How does a small protein grip a surface that mixes strand edges, greasy side chains and charged groups? Each polar group it buries gives up water and needs a new partner, while each nonpolar patch calls for a matching shape. This is the problem posed by a flavin reductase like domain-containing protein from Streptococcus.

Target sequence: MIGVVARENAAEQIKQYQKFTVNISDETSMLAMEQAGFISHQEKLERLGVHYEISERTQIPILDACPLVLDCRVDRIVEEDGICHIFAKILERLVAPELLDEKGHFKNQLFAPTYFMGDGYQRVYRYLDKRVDMKGSFIKKARKKDGKN

The starting design, a 64-residue minibinder: SDKVRLRNDEDDEESTVRLTFVKNGDKITVTVEVKDKGGLTLTIVFTASPDDDDLPPLLLLLRS

Backbone model:
């Protein structure tokens, strides 16, 4: 069985409602995320005192504490051999303003989604280091050394 | 509460999310793949046992 439930139930609810939000946490939003759990509805958020707003477009809850929320509508769902693929369009993105630069691009050193990790005996959260390297920088450095100017 | 709202046009084909749920025995692997118009590309993968208390932080909220 399932379990569970929450995870299998999420796919079935998405099939039913054809819309959902993705609420992406960082280390500042972890209490709200743990209270919300794997799947949450408006009634659960109210009972637990988790702060949210309702999207006017989809009527789906948006967690206040999460620095990035994607408001989505399903385009199509494909199921095959124990795999369920849900393809959705992002109607709107809601982003904490401190994560954006003046051009509206993400500040990569500040956008640090929480990772859920661990094994069967202990589950843990890991947080991104602030260090970044631009894609291609390692090859560029190697070419400079080989440039033999 | 004061998030910046970045709206997509109805015909935008570049801002997408793909959710993949895979059952492998008593475990479920969930993959969330985000590509958005603002340049974000994000992939989150986690595997959980469906029968115990190891629920990860939920990335999805559904209307009740």
């Amino acid at each position: 069985m399932i379990g569970v439930v929450a995870r299998e139930n999420a796919a079935e609810q998405i099939k039913q409602y054809q819309k959902f939000t993705v609420n992406i946490s960082d280390e500042t939003s972890m209490l709200a995320m743990e209270q919300a759990g794997f799947i949450s509805h408006q009634e659960k958020l109210e009972r637990l005192g988790v702060h949210y707003e309702i999207s006017e477009r989809t009527q789906i809850p948006i967690l206040d504490a999460c620095p990035l929320v994607l408001d989505c509508r399903v385009d199509r769902i494909v199921e095959e051999d124990g795999i369920c693929h849900i393809f959705a369009k992002i109607l709107e993105r809601l982003v904490a303003p401190e994560l954006l630069d003046e051009k509206g691009h993400f500040k990569n050193q500040l956008f640090a989604p929480t990772y859920f990790m661990g094994d069967g005996y202990q589950r843990v959260y890991r947080y991104l280091d602030k260090r970044v390297d631009m894609k291609g920088s390692f090859i560029k450095k190697a070419r400079k050394k080989d440039g033999k100017n | 509460s004061d998030k910046v709202r970045l709206r997509n046009d109805e015909d935008d084909e570049e801002s997408t999310v793909r959710l993949t749920f895979v059952k492998n025995g008593d475990k479920i692997t969930v993959t969330v793949e985000v590509k958005d118009k603002g340049g974000l590309t994000l992939t989150i993968v986690f595997t959980a046992s469906p029968d115990d208390d190891d629920l990860p932080p939920l990335l999805l909220l559904l209307r009740s």

Every complex here is a computed model, and every binding outcome is a prediction drawn from such models, not a measurement. Each trial applies its swaps to the incumbent, the best design so far.

## Trial 1: The first two strands

What do L6Q and R7P in strand 1 do alongside T16V in strand 2? The variant outperforms the start in silico and becomes the incumbent. Q6 keeps leucine's backbone pairing and packing with target R93, adding hydrogen bonds to that residue and the backbone of target G104. P7 still rests against target E92 but removes a positive charge near target R57. Either change could help, whereas position 16 stays marginal to the interface.

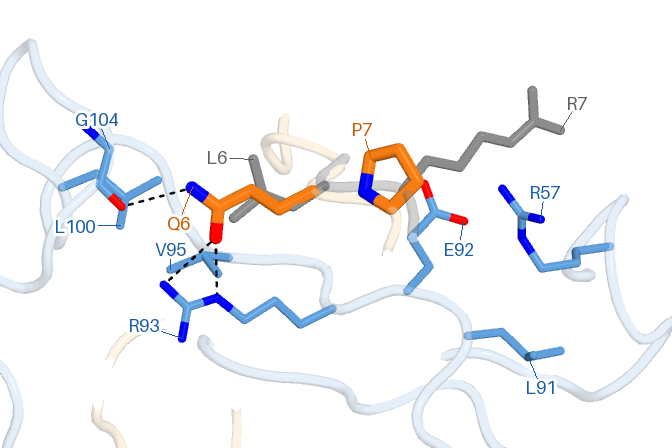
L6Q and R7P near target R57, E92, R93 and G104, with old side chains gray, new ones orange and target residues blue. Each close-up shows one of several predicted models, with close polar atoms joined by dashes; a bond that most other predictions lack is treated as absent in the text.

## Trial 2: Around strand 5

How does the binder take P57M, L60A and R63G? It ties with the incumbent in silico, and the swaps are dropped. A60 gives up leucine's packing around target P61 and L63 and meets target M33 and A36, which position 57 leaves for target F116. The segment seems to trade one seating for another. Position 63 contributes little contact either way.

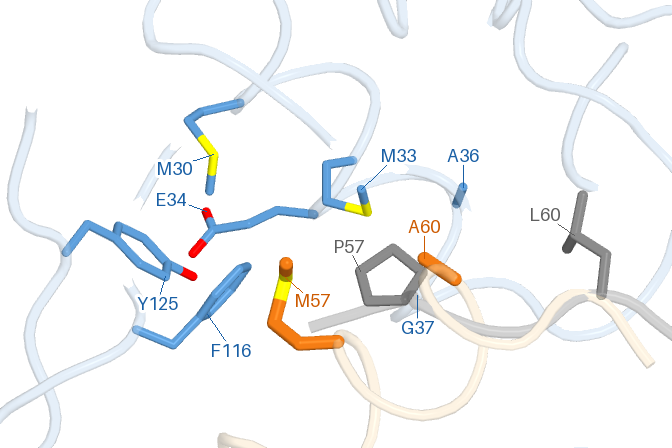
L60A and P57M near target M33, A36 and F116, with the old binder laid onto the new pose.

## Trial 3: Two arginines and a leucine

What follows from R5I, R18Y and L60G, all in strands? The predicted result is level, so the incumbent stays. I5 loses the salt bridge to target E92, and G60 keeps backbone pairing with target T21 but loses leucine's packing. Y18 adds a hydrogen bond and packing with target H85, perhaps compensating.

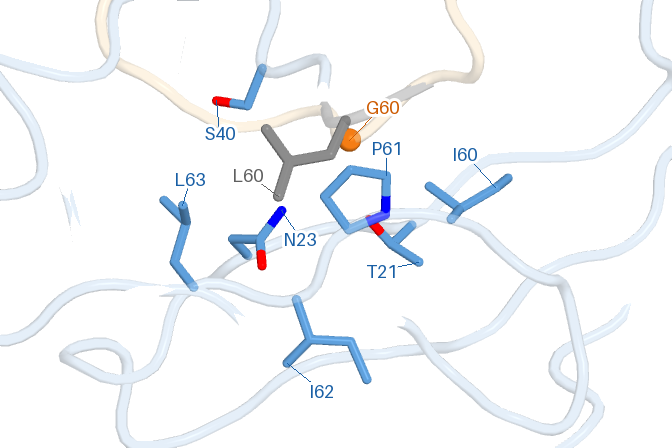
L60G beside target T21, N23, S40 and P61.

## Trial 4: Tryptophan and branched side chains

Where do S15W, P56I and L60T lead? This design underperforms in silico. W15 keeps its pairing with target I90 and reaches target R93, while I56 adds target Y125. T60 hydrogen-bonds to target N23 but loses packing with target I62 and L63. Since even glycine is tolerated at 60, the cost may lie elsewhere, though the contacts do not locate it.

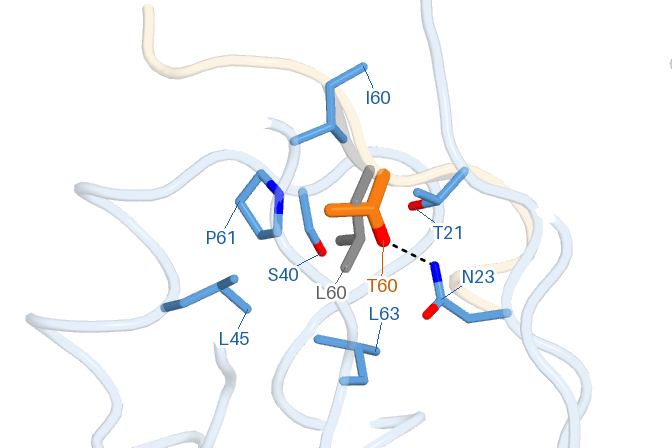
L60T with target T21, N23, S40 and P61.

## Trial 5: Three scattered positions

Do V4N, A48V and D53S move the prediction? They leave it about the same, and none is kept. In strand 1, N4 holds the backbone bond to target V95 and packing with target L100, but loses target P97. Position 48 has no lasting contact before or after, and 53 loses only a faint one.

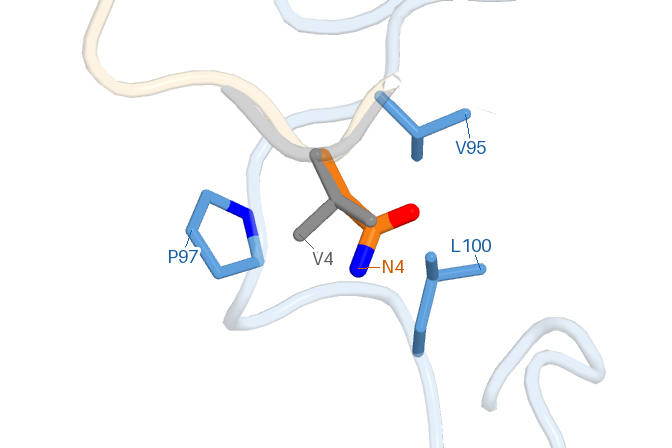
V4N beside target V95, P97 and L100.

## Trial 6: The C-terminal stretch

What about P57I, L61M and R63G? The variant matches the incumbent in silico without replacing it. I57 moves from the target helix around M33 toward target F116. M61 leaves leucine's site by target I14 and F20 for target S40, L45 and P61, suggesting that this greasy strand can settle in different ways. G63 remains peripheral.

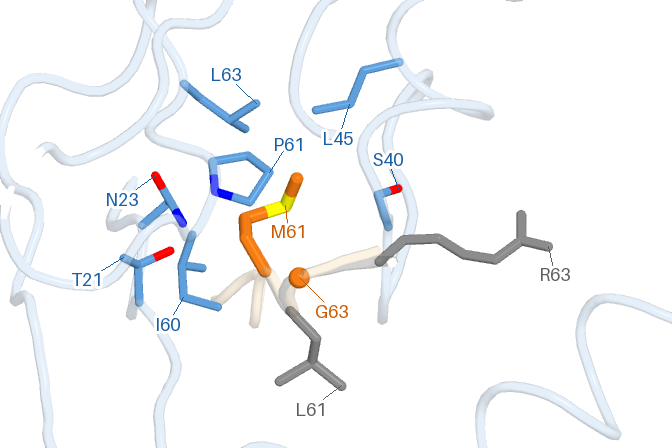
L61M and R63G near target T21, S40, L45 and P61.

## Trial 7: Along the paired strands

How do R5I, Q6M and L19Y fare together? They underperform by a wide margin in silico. No reliable placement of the binder emerges, so the new contacts cannot be read. Methionine cannot reproduce glutamine's side-chain hydrogen bonding near target R93, and tyrosine brings bulk and a hydroxyl where L19 meets target F20. Both are likelier causes than R5I, which is tolerated in trial 3.

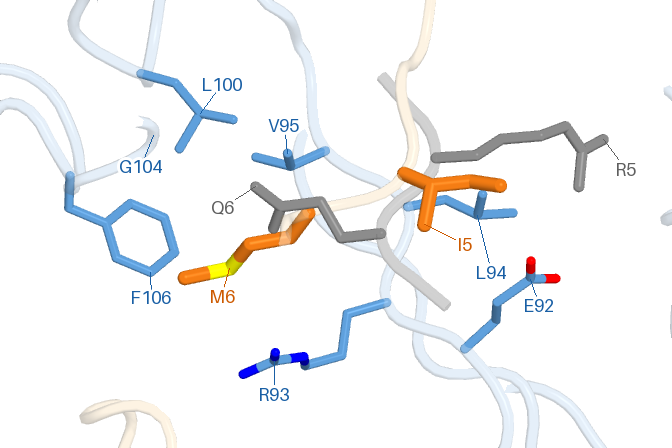
Q6M and R5I with target E92, R93, L94 and G104.

## Trial 8: Three nonpolar residues

What happens with V30A, P56K and L62Q? The computed outcome hardly shifts, and the incumbent remains. A30, in strand 3, loses target F38, and K56, in a loop, loses target F116. Position 62 goes from glancing contact to none that lasts. A new salt bridge from binder E13 to target K89 may offset the lost packing.

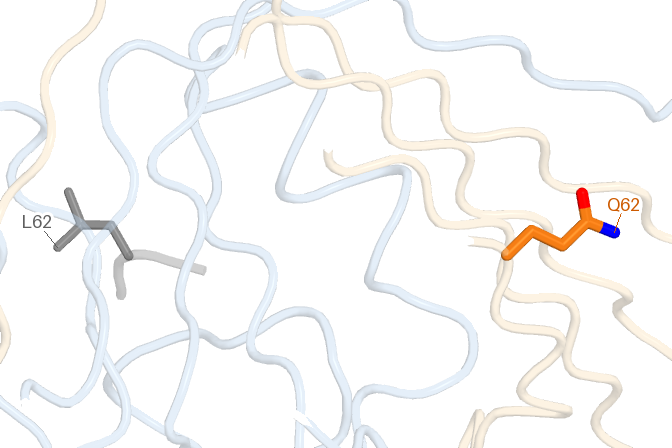
L62Q with the old binder laid onto the new pose and no target residue close enough to draw.

## Trial 9: Larger side chains

What does the added bulk of V4I, G38Y and L55F bring? The design outperforms the incumbent in silico, and all three swaps carry forward. Where the loop glycine only brushes target R93, Y38 lies against target R93 and H105, whose flat groups suit an aromatic ring. That is the likeliest gain, since I4 keeps valine's contacts and F55 largely withdraws from target F38.

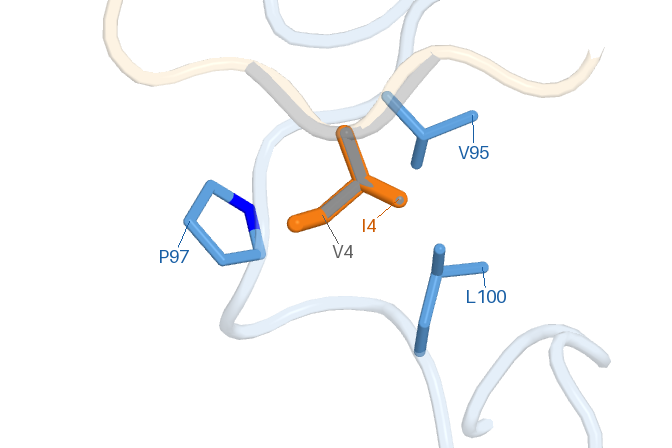
V4I against target V95, P97 and L100.

## Trial 10: Three leucines

How does leucine serve in S15L, F46L and S64L? In silico, the variant underperforms badly. L15 meets target F87 but loses serine's backbone bond to target I90, and binder K23 loses its own to target G82. Strand 2 thus loosens at both ends, a plausible cause. L46 also keeps target F38 but loses target F116, while L64 finds no steady partner.

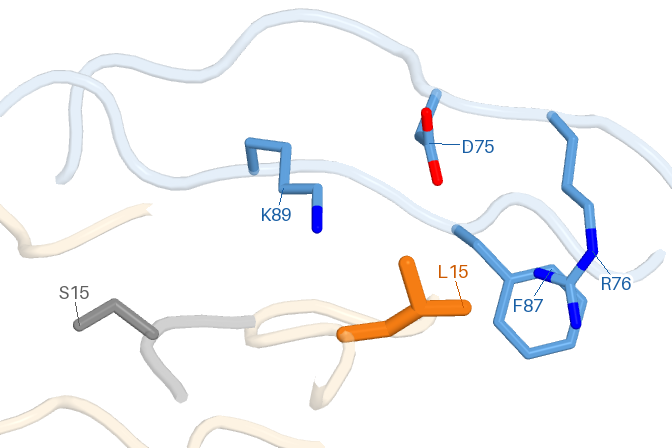
S15L near target F87 and K89, with the old binder laid onto the new pose.

## Trial 11: Strand 2 and the tail

And if the swaps are S15D, L61Q and S64L? The result underperforms heavily in silico. D15 loses backbone pairing and packing with target I90, and aspartate is generally a poor strand former. Q61 pairs with target T21 but sets a polar amide against nonpolar target P61 and L63. Either could be costly, despite L64 reaching target H41.

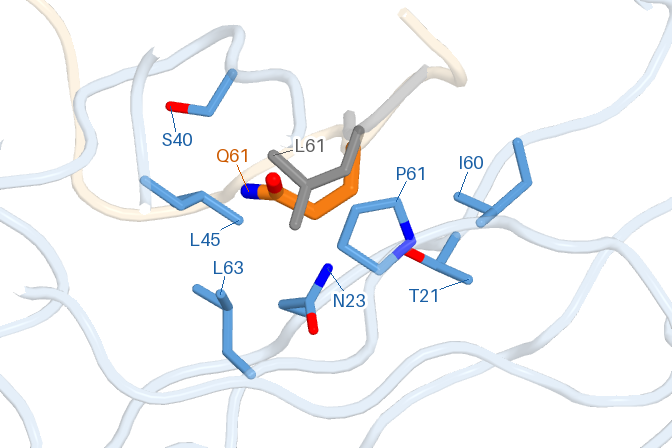
L61Q among target T21, S40, P61 and L63.

## Trial 12: Changing the charges

What comes of D26T, V34K and L62M? This combination greatly underperforms in silico. V34, in strand 3, covers target L70, whereas K34 puts a positive charge near target R93. That arginine loses both its salt bridge to binder D36 and its packing with binder Y38, so repulsion is a reasonable inference. M62 also loses leucine's packing and backbone bond to target S40, while position 26 stays off the interface.

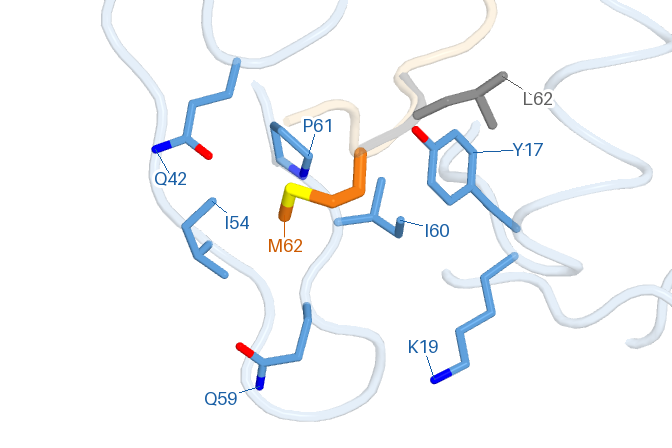
L62M near target Y17, Q42, I60 and P61.

## Trial 13: Two rings and an amide

How do D12Y, V30Q and Y38W compare with the incumbent? They underperform it sharply in silico. W38 keeps target R93 but loses target H105. Q30 still meets target F38, now offering a polar group to a nonpolar ring, and Y12 makes no lasting contact. These modest changes do not fully explain so large a drop.

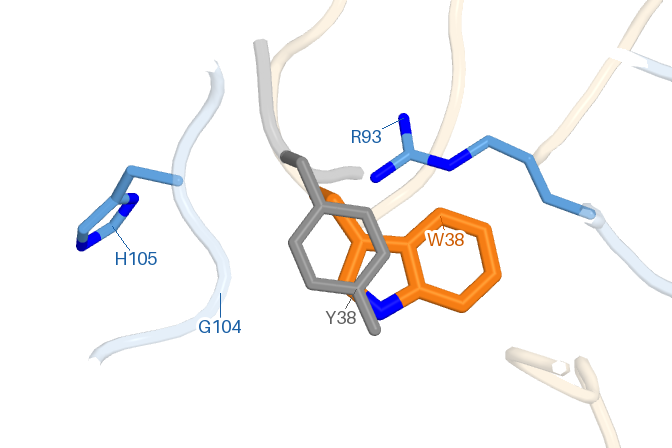
Y38W beside target R93, G104 and H105.

## Trial 14: Two tyrosines and an isomer

What is the effect of R5Y, F21Y and L61I? The design underperforms in silico. Y5 loses the salt bridge to target E92, gaining a hydrogen bond to target E53. Y21 keeps its backbone pairing but loses packing with target A11 and I86, perhaps because its hydroxyl fits poorly there. I61, branched closer to the backbone, loses leucine's hold on target P61 and L63.

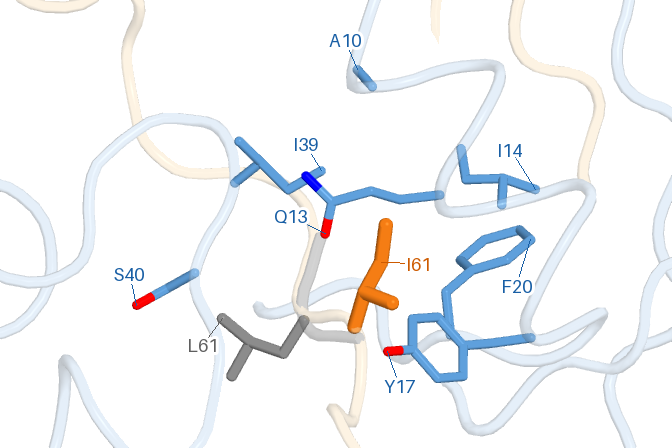
L61I near target I14, F20, I39 and S40.

## Trial 15: Three aromatics

Where do D12W, L19F and P56Y leave the binder? It underperforms the incumbent in silico. Each swap adds contact: the W12 backbone with target K89, F19 with target I14, and Y56 with target R7 and F38 in place of F116. Yet binder N8 and S15 lose their hydrogen bonds to target I90, suggesting that the added bulk disturbs strand pairing.

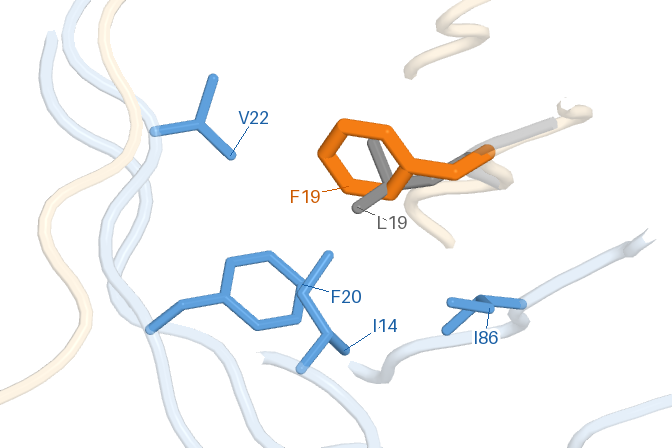
L19F among target I14, F20, V22 and I86.

## Trial 16: Two strands and a loop

What do R18V, F46Q and P57I change? Together they outperform the incumbent in silico, and the variant takes its place. Q46, in strand 4, leaves target F38, keeps target F116 and hydrogen-bonds to target R7. V18, a good strand former, retains target F87 without arginine's bond to target H85, and I57 keeps only target F116. Binder F21 and V30 also gain target R7, so closer engagement of that helix may explain the gain, though no swap is isolated.

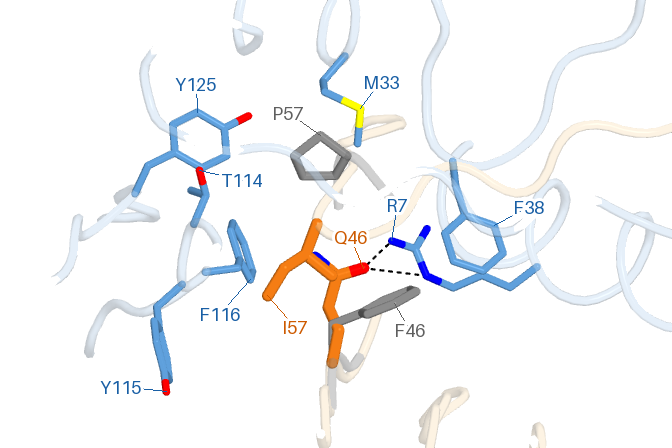
P57I and F46Q near target R7, M33, F38 and F116.

## Trial 17: Both ends of the chain

Do I4V, R63G and S64L make a difference? The variant draws level in silico, and the incumbent stands. V4 makes the same contacts as isoleucine, which fits a minor role for V4I in trial 9. G63 loses target Y17 and L64 loses target H41 and Q42, at no evident net cost.

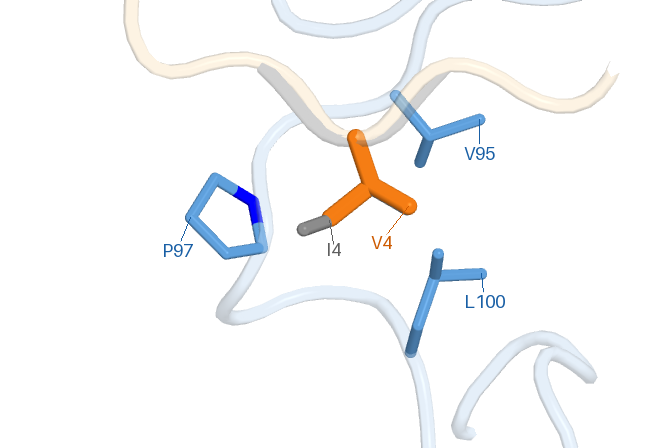
I4V beside target V95, P97 and L100.

## What this target wants

The best design comes from trial 16 and far outperforms the start in silico, with a confidently modelled interface. It carries V4I, L6Q, R7P, T16V, R18V, G38Y, F46Q, L55F and P57I.

Final sequence: SDKIRQPNDEDDEESVVVLTFVKNGDKITVTVEVKDKYGLTLTIVQTASPDDDDFPILLLLLRS

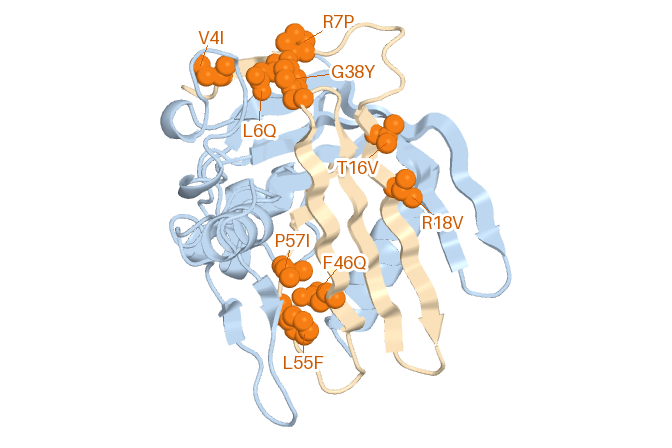
The whole final complex, target pale blue and binder pale orange, with side chains that differ from the start as orange spheres.

The predictions favor continuous backbone pairing, with binder positions 4 to 8 along target L91 to V95, 15 to 23 along target G82 to I90, and strand 5 beside target T21, N23 and S40. Because the swaps come in groups, side-chain preferences remain inferences. On the binder, they point to a small serine at 15, leucine at 19, phenylalanine at 21, nonpolar valine at 34, and leucine or methionine at 61.

Two target arginines appear to reward suitable partners. Target R93 takes an amide at binder position 6, an acid at 36 and a tyrosine ring at 38. Target R7 takes an amide at binder position 46, with nonpolar packing from 21 and 30. Binder positions 4, 57 and 63 are more forgiving.

The predictions disfavor positive charge beside target R93, aromatic rings at binder position 19, and new side-chain contacts that come at the expense of backbone pairing with target I90.